Scientist: A binder has to cover exposed hydrophobic side chains while satisfying the polar groups it takes away from water. How does that play out on this bacterial nuclear transport factor 2 family protein?

The target is: MTTAPVQVLQALLANPRDLANVKSVTTPDVTYVSLSEDNPELKRYLPWTGTNTGPEAIGRAFEGIGRAWETKAFEVREVIEQGDKVAMFGSFTYRGRQSGQEITSPFSLLAKLRDGKIHYLQFLEDTFGTSGTLGRPRS

The starting minibinder is: QIYQLIFKNFNLLIMLDNDEKLSGKKKARLKKLRSYMAKALLQYARAKKKGDKKKRDKVAKEMEKLFEEIKRALQ

Here is the predicted structure of the unmutated complex.
Amino acid sequence: MTTAPVQVLQALLANPRDLANVKSVTTPDVTYVSLSEDNPELKRYLPWTGTNTGPEAIGRAFEGIGRAWETKAFEVREVIEQGDKVAMFGSFTYRGRQSGQEITSPFSLLAKLRDGKIHYLQFLEDTFGTSGTLGRPRS
Amino acid sequence: QIYQLIFKNFNLLIMLDNDEKLSGKKKARLKKLRSYMAKALLQYARAKKKGDKKKRDKVAKEMEKLFEEIKRALQ
């Protein structure tokens, strides 16, 4: 049982686009659930979403988010750590790069560790709100 | 404590878009600092798991210095 899952999750988040970093803190079979478990409609607009396997999926998600949005703010307000699990709750503000529209969404992260590495990671947000910022401004 | 330090400065770790707005020199510096911070977090986690309080506290001080360097680089 690891005694420091919050630090492992934070190490992932400190450098999530560096595949060597992501591999150092995840299992090879890591499950990443982005925004939904299975939502083909959402996946058409945000192809990194759904249930994914492998460290590369995490890197692709952060790259995709960066292409779609500028992150204007990110605030972690609550962290809960128990055993080999850590949950984070808070909010973020995105600006859609095409639309210029901003949205503040709640988020949650859940990481489950196995032998000191993340084997399950889930990120959730207000997808109705954030999806509304993807296109050109409505005029 | 380390939770307070990380919690207070957590947004500096995940605000990757702010790196892209910086000059090439500052951007390169931030990439290096982020790599050092990720390694320090893992060193802290390992020391905490082993109950090595001296190593844990030494790494926590290094993490404080890294957060200050990241803050300066973002300004």
């Amino acid at each position: 049982m690891t005694t420091a899952p919050v630090q492992v999750l934070q190490a992932l988040l400190a450098n999530p686009r560096d595949l060597a970093n992501v591999k150092s803190v995840t299992t090879p079979d890591v499950t990443y659930v982005s925004l939904s478990e299975d939502n083909p409609e959402l996946k058409r607009y945000l192809p990194w979403t759904g249930t994914n396997t492998g460290p590369e999926a995490i890197g692709r998600a952060f790259e995709g988010i960066g292409r779609a949005w500028e992150t204007k703010a990110f605030e972690v307000r609550e962290v809960i750590e128990q055993g080999d699990k850590v949950a984070m709750f808070g909010s973020f503000t995105y600006r859609g790069r095409q639309s210029g529209q901003e949205i503040t969404s709640p988020f949650s992260l859940l990481a489950k560790l196995r032998d000191g590495k993340i084997h399950y990671l889930q990120f959730l947000e207000d997808t109705f709100g954030t999806s509304g910022t993807l296109g050109r401004p409505r005029s | 404590q380390i939770y307070q330090l990380i919690f207070k400065n957590f947004n500096l770790l995940i605000m990757l878009d702010n790196d892209e707005k910086l000059s090439g020199k500052k951007k390169a510096r931030l990439k290096k600092l982020r790599s050092y911070m990720a390694k320090a977090l893992l060193q802290y986690a390992r020391a905490k798991k082993k109950g090595d309080k001296k190593k844990r506290d030494k790494v926590a001080k290094e993490m404080e210095k890294l957060f200050e360097e990241i803050k300066r680089a973002l300004q």

Colleague: Every structure and binding outcome here is a computational prediction, with no assay behind it. Initially, binder helix 1 lies against target Phe74, Val76 and Val79, while helix 2 covers target Gln7 and Ala11. Each candidate is built from the best design so far, the reference, and compared with it.

Scientist: What happens with I2M, F7I, I14R and L41V in the binder?

Colleague: Binder Ile2 has no steady partner. Phe7 touches target Val76 and Val79, Ile14 target Phe74, and Leu41 target Gln10 and Ala11. The candidate ranks worse, with no reliable pose. Putting charge beside an aromatic ring while shrinking two hydrophobic residues may undermine packing.

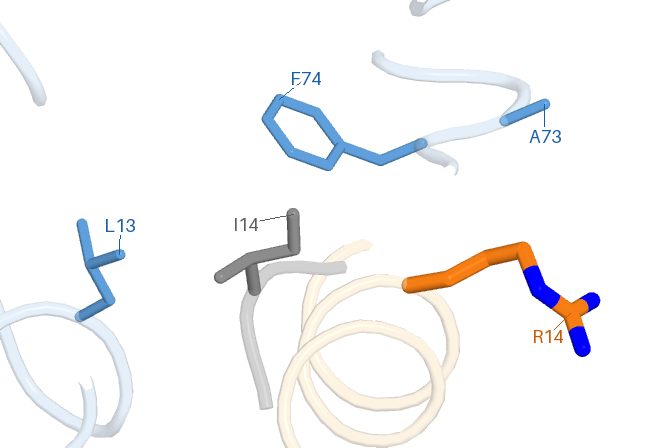
I14R is overlaid near target Leu13, Ala73 and Phe74, with the old side chain gray, the new orange and the target's residues blue. Here and below, any dashes link polar atoms that lie close in one sampled model; the description keeps to bonds found in a majority of the models.

Scientist: And Y3D, F10M and N11A?

Colleague: Binder Tyr3 grazes target Gln7, Phe10 meets target Gln10, Leu13, Phe74 and Val76, and Asn11 also meets Phe74. This is a poorer predicted binder. Its placement is uncertain, and losing aromatic bulk may contribute.

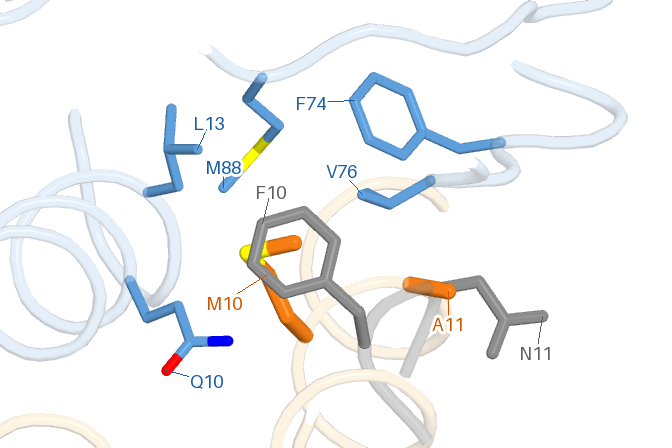
F10M and N11A appear with target Gln10, Leu13, Phe74 and Val76.

Scientist: What about M15N, N18D, A38T and R46K?

Colleague: Binder Met15 rests on target Thr71 and Lys72, and Ala38 on target Ala11, while Asn18 and Arg46 lack steady contacts. The candidate ranks far better and becomes the reference. In a shifted pose, binder Asn15 hydrogen-bonds to target Thr71's backbone, and binder Asp18 forms a salt bridge with target Arg17 and touches Gly66. Thr38 keeps the alanine's contact, and Lys46 stays free. Binder Arg34 also gains a hydrogen bond to target Asn15, and Tyr3's backbone one to target Gln10. These polar pairings probably help fix the helices in place.

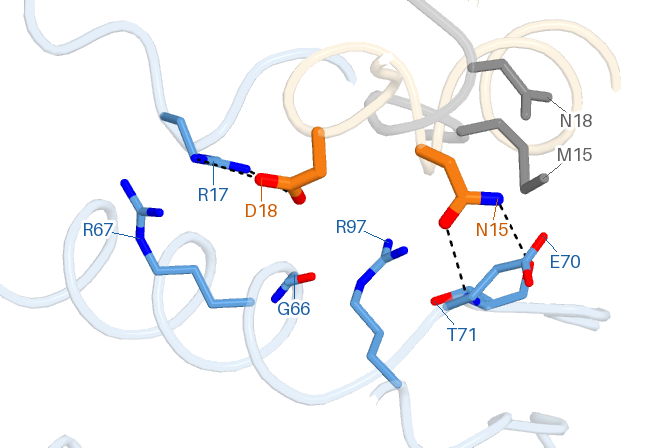
N18D and M15N are overlaid near target Arg17, Gly66 and Thr71.

Scientist: How do K48I and K49A fare?

Colleague: Both lysines skim the target's N-terminal end. The result ranks worse. Binder Ile48 reaches target Ala4 and Gln7, and Ala49 grazes target Thr2, but Ile14 loses target Phe74 and Leu41 loses target Gln7. Peripheral packing may come at the centre's expense.

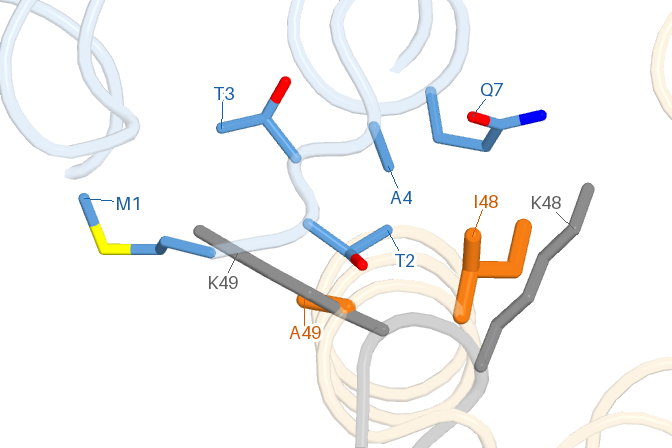
K48I and K49A appear with target Thr2, Ala4 and Gln7.

Scientist: And F7L, R34Y and L41A?

Colleague: Binder Phe7 covers target Gln10, Val76 and Met88, Arg34 bonds to target Asn15, and Leu41 meets target Gln7, Gln10 and Ala11. This is a far poorer predicted binder, in a different pose. Leu7 moves to target Arg77 and Val79, Tyr34 only brushes target Gln10, and Ala41 has no steady partner. Both helices seem to lose anchors.

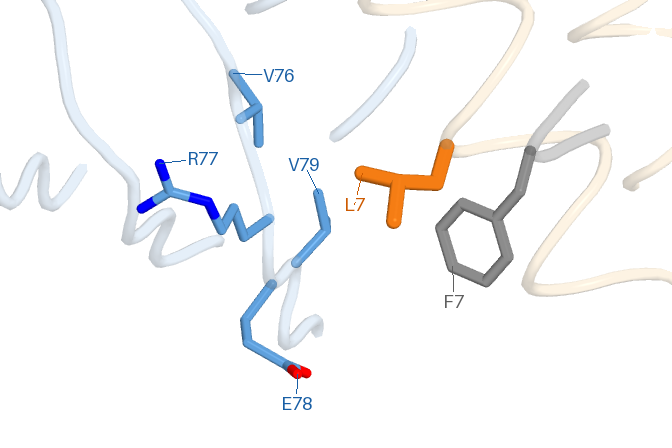
F7L is overlaid near target Val76, Arg77 and Val79.

Scientist: What do N15Y and R34Q do?

Colleague: Binder Asn15 bonds to target Thr71's backbone, and binder Arg34 to target Asn15. The candidate ranks far worse and cannot be placed reliably, plausibly because both hydrogen bonds are disturbed together.

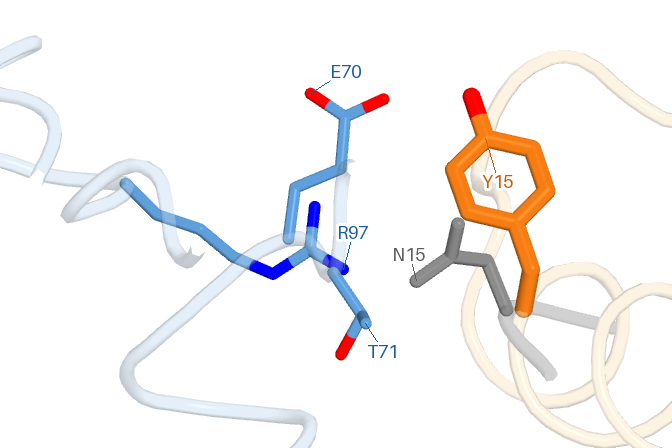
N15Y is overlaid near target Glu70, Thr71 and Arg97.

Scientist: How about D17E with R34H?

Colleague: Binder Asp17 forms a salt bridge with target Arg17, close to Arg34's partner, target Asn15. This pair ranks far worse, without a dependable pose. Glutamate keeps the charge but extends it, while histidine is shorter than arginine and mostly neutral, so either could spoil the pairing.

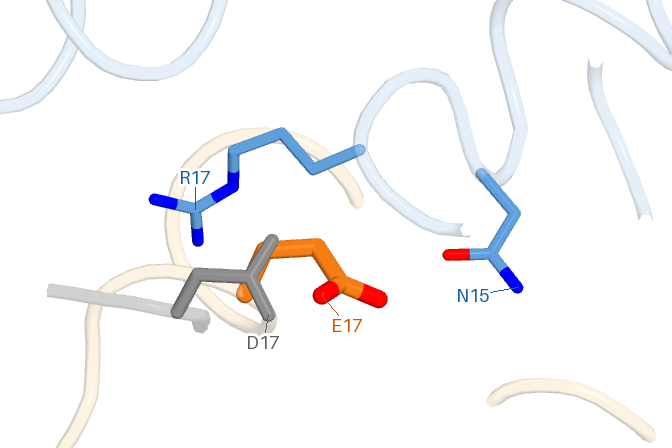
D17E appears with target Asn15 and Arg17.

Scientist: And Y3W, D17Y, D18N and L42F?

Colleague: Binder Tyr3 touches target Val6, Gln10 and Val79, both aspartates pair with target Arg17, and Leu42 meets target Ala11 and Val25. It is a far poorer predicted binder with no trustworthy placement. Removing both negative charges is a likely cost, and the larger rings may crowd the interface.

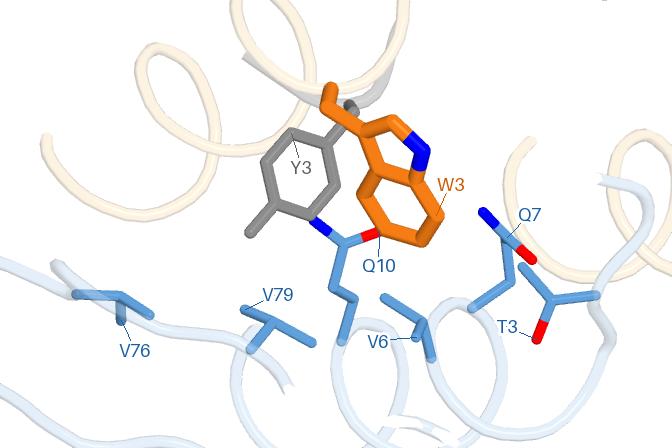
Y3W is overlaid near target Val6, Gln10 and Val79.

Scientist: What comes of I6L, R34E and S35T?

Colleague: Binder Ile6 rests on target Gln10, while Arg34 bonds to target Asn15 and Ser35 grazes it. The candidate ranks far worse, its pose unresolved. The charge reversal is a reasonable suspect, though it is not isolated.

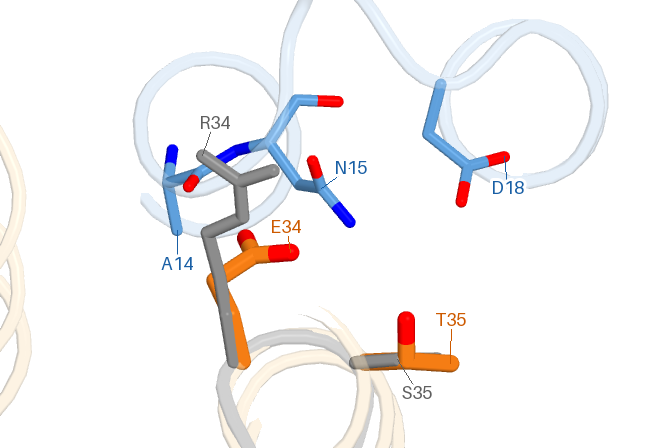
R34E and S35T are overlaid near target Ala14, Asn15 and Asp18.

Scientist: And F10L, N11P and K49A?

Colleague: Binder Phe10 touches target Leu13 and Phe74, Asn11 bonds to Phe74's backbone, and Lys49 skims target Thr2 and Ala4. This is a better predicted binder, and all three substitutions carry forward. Leu10 keeps both contacts and adds target Ala14, Pro11 lies along target Thr71 through Phe74, and Ala49 meets target Thr2. Proline gives up a hydrogen bond and usually strains a helix, but the broader packing may compensate.

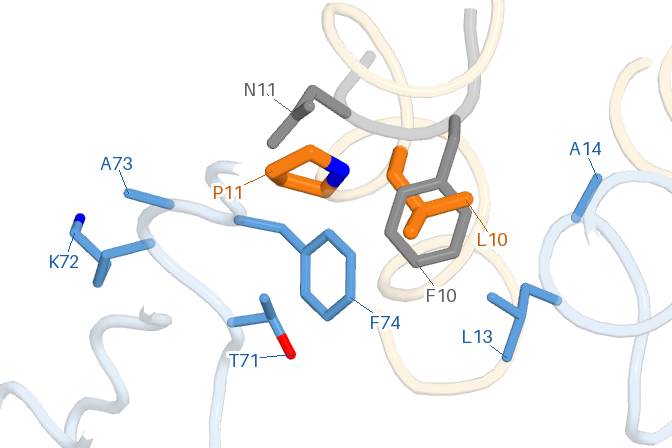
N11P and F10L appear with target Leu13, Ala14 and Thr71 through Phe74.

Scientist: What about L13V, D18E and S35N?

Colleague: Binder Leu13 touches target Ala14, binder Asp18 meets target Arg17 and Gly66, and Ser35 brushes target Asn15 and Asp18. The candidate ranks far worse, and no clear pose emerges. The longer acid may fit badly, or valine may weaken the helix.

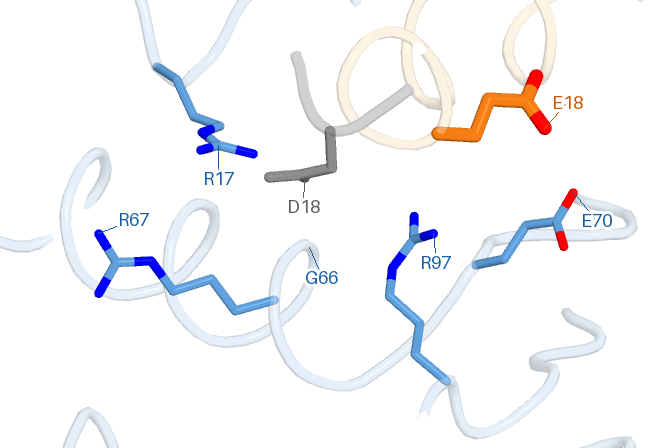
D18E is overlaid near target Arg17, Gly66 and Arg67.

Scientist: How do I14W and L41I fare?

Colleague: Binder Ile14 now only grazes target Leu13 and Thr71, and Leu41 covers target Gln10 and Ala11. The pair ranks better, giving a new reference. Trp14 fits against target Pro16, Phe62, Thr71 and Phe74 and hydrogen-bonds to target Leu13's backbone, while Ile41 keeps leucine's partners. The large indole with its NH probably suits this underfilled spot, although both substitutions arrive together.

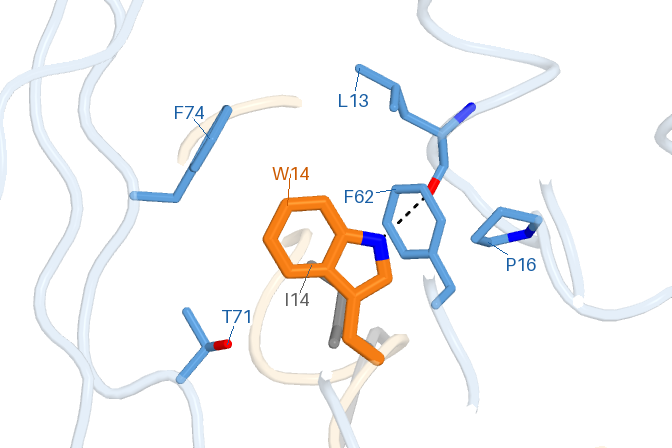
I14W appears with target Leu13, Pro16, Phe62, Thr71 and Phe74.

Scientist: And Y3M, G24P and A45G?

Colleague: Binder Tyr3 bonds through its backbone to target Gln10, Gly24 has no steady contact, and Ala45 touches target Thr3 and Gln7. This better predicted binder becomes the reference. Met3 keeps the bond and adds target Val6, Pro24 stays free, Gly45 retains only faint contact, and Ala49 gains target Met1. Flexible methionine may fit more closely, but the contacts cannot explain any contribution from proline.

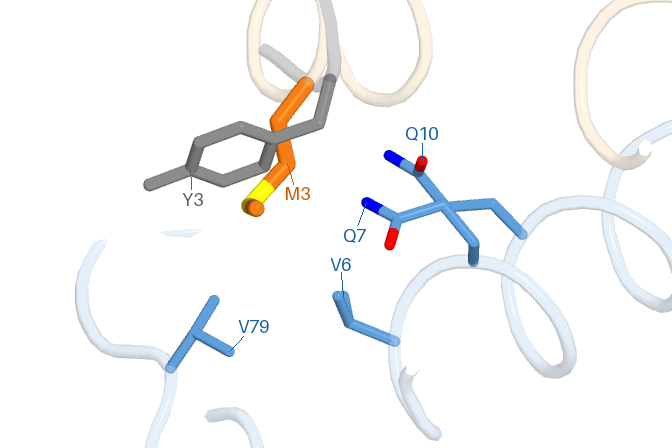
Y3M appears with target Val6, Gln7, Gln10 and Val79.

Scientist: What follows from F7Q, L10R, R34V and A49E?

Colleague: Binder Phe7 covers target Val6, Gln10, Val76 and Met88, and Leu10 target Leu13, Ala14 and Phe74. Arg34 bonds to target Asn15, and Ala49 touches target Met1 and Thr2. The candidate ranks worse. Binder Gln7 bonds to target Val76's backbone, and Arg10 to target Gln10 and Leu13's backbone. Val34 touches target Asn15 without bonding, and Glu49 meets target Thr2 through Ala4. The new hydrogen bonds apparently cannot repay the lost bonds and hydrophobic cover.

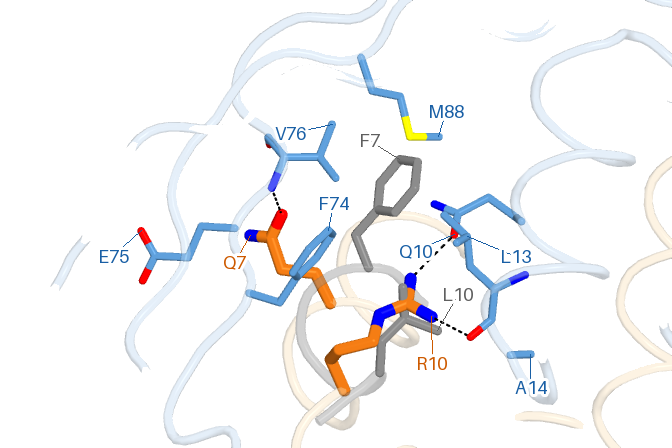
F7Q and L10R appear with target Gln10, Leu13, Phe74 and Val76.

Scientist: And L10M with A49V?

Colleague: Binder Leu10 sits on target Leu13, Ala14 and Phe74, and Ala49 on target Met1 and Thr2. This ranks about the same, so the reference stays. Met10 keeps those partners and adds target Gln10, while Val49 moves to target Thr3 and Ala4. Both sites seem to tolerate modest nonpolar changes.

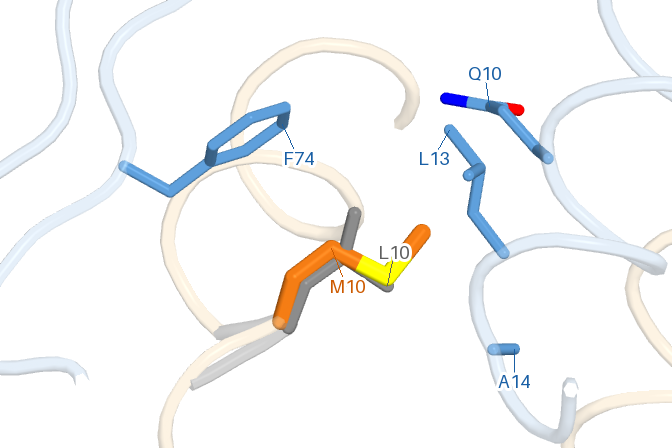
L10M appears with target Gln10, Leu13, Ala14 and Phe74.

Scientist: What about K8N, R34Y and A49E?

Colleague: Binder Lys8 grazes target Phe74, Arg34 holds target Asn15, and Ala49 meets the target's first two residues. It is a far poorer predicted binder. Asn8 and Tyr34 find no steady partners, and Glu49 touches target Met1 and Ala4. Losing arginine's bond may matter, since every candidate replacing it so far ranks worse, though always with other substitutions.

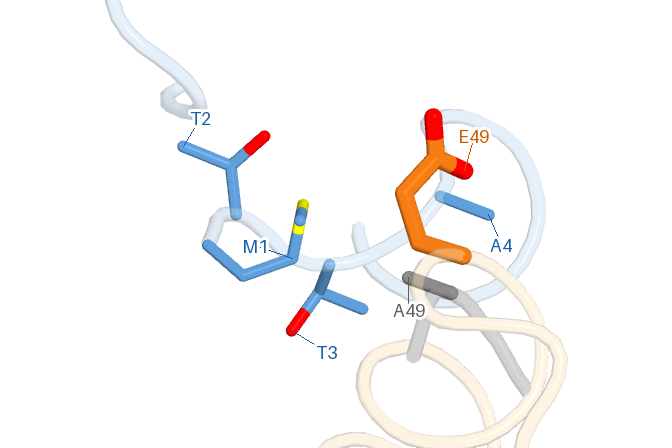
A49E appears with target Met1 through Ala4.

Scientist: How do Q4L and L42Q do?

Colleague: Binder Gln4 bonds to target Val76's backbone, and Leu42 covers target Ala11 and Val25. The pair ranks far worse. Leu4 has no steady contact, Gln42 bonds to target Ser24, and binder Asp18 loses its salt bridge to target Arg17. Exchanging polar and nonpolar character probably mismatches both sites.

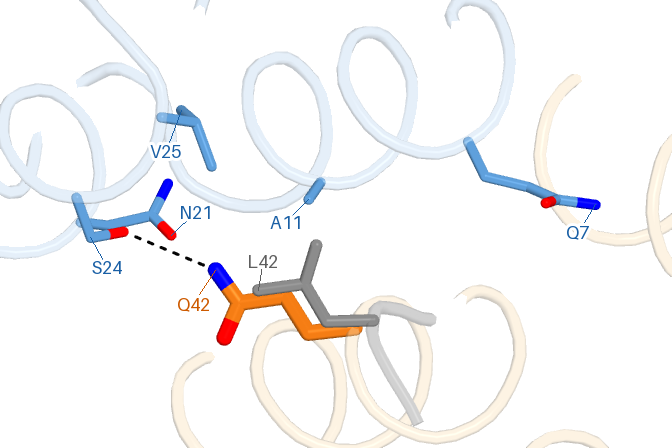
L42Q appears with target Ala11, Ser24 and Val25.

Scientist: And F7M, N15Y and D17E?

Colleague: Binder Phe7 covers target Val6, Gln10, Val76 and Met88, binder Asn15 bonds to target Thr71, and Asp17 rests on target Arg17. The candidate ranks worse. Met7 loses both valines, Tyr15 touches target Gly66 and Thr71 without the bond, and Glu17 still meets Arg17. Thinner packing and lost hydrogen bonds, including those from binder Met3 and Gln4, may explain it.

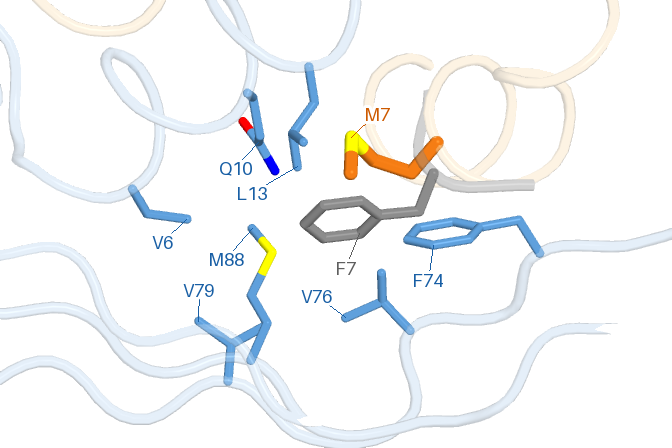
F7M appears with target Val6, Gln10, Val76 and Met88.

Scientist: Which design is best overall?

Colleague: The one carrying Y3M, F10L, N11P, I14W, M15N, N18D, G24P, A38T, L41I, A45G, R46K and K49A. It is a far better predicted binder than the start, with a confidently modelled interface.

Its sequence is: QIMQLIFKNLPLLWNLDDDEKLSPKKKARLKKLRSYMTKAILQYGKAKAKGDKKKRDKVAKEMEKLFEEIKRALQ

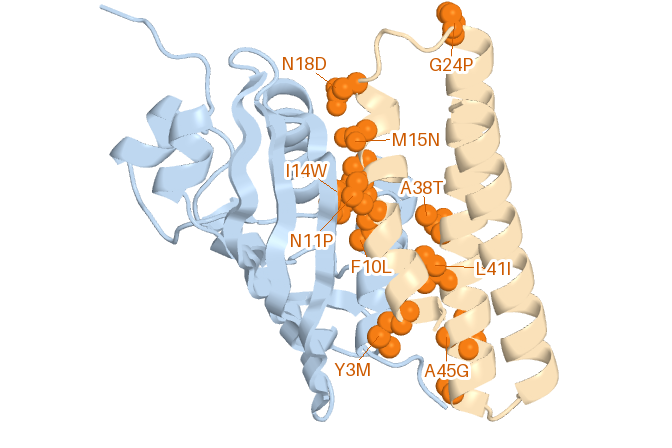
The whole complex shows the target in pale blue, the binder in pale orange and side chains differing from the start as orange spheres.

Scientist: So what does this target want from a binder?

Colleague: The predictions favor a hydrophobic centre bordered by well-placed polar groups. On binder helix 1, that means aromatic Phe7 against target Val76 and Met88, leucine or methionine at position 10, Pro11 along the target strand, and Trp14 reaching target Pro16 and Phe62. On helix 2, aliphatic Ile41 and Leu42 cover target Ala11.

Around that centre, they favor binder Gln4 and Asn15 as amides bonding to target backbone, binder Asp17 and Asp18 as short acids beside target Arg17, and binder Arg34 reaching target Asn15. They disfavor polar replacements at binder positions 7, 10 and 42, longer or neutral residues in place of those acids, and replacing Arg34. Because the substitutions come in groups, each single-position preference remains an inference.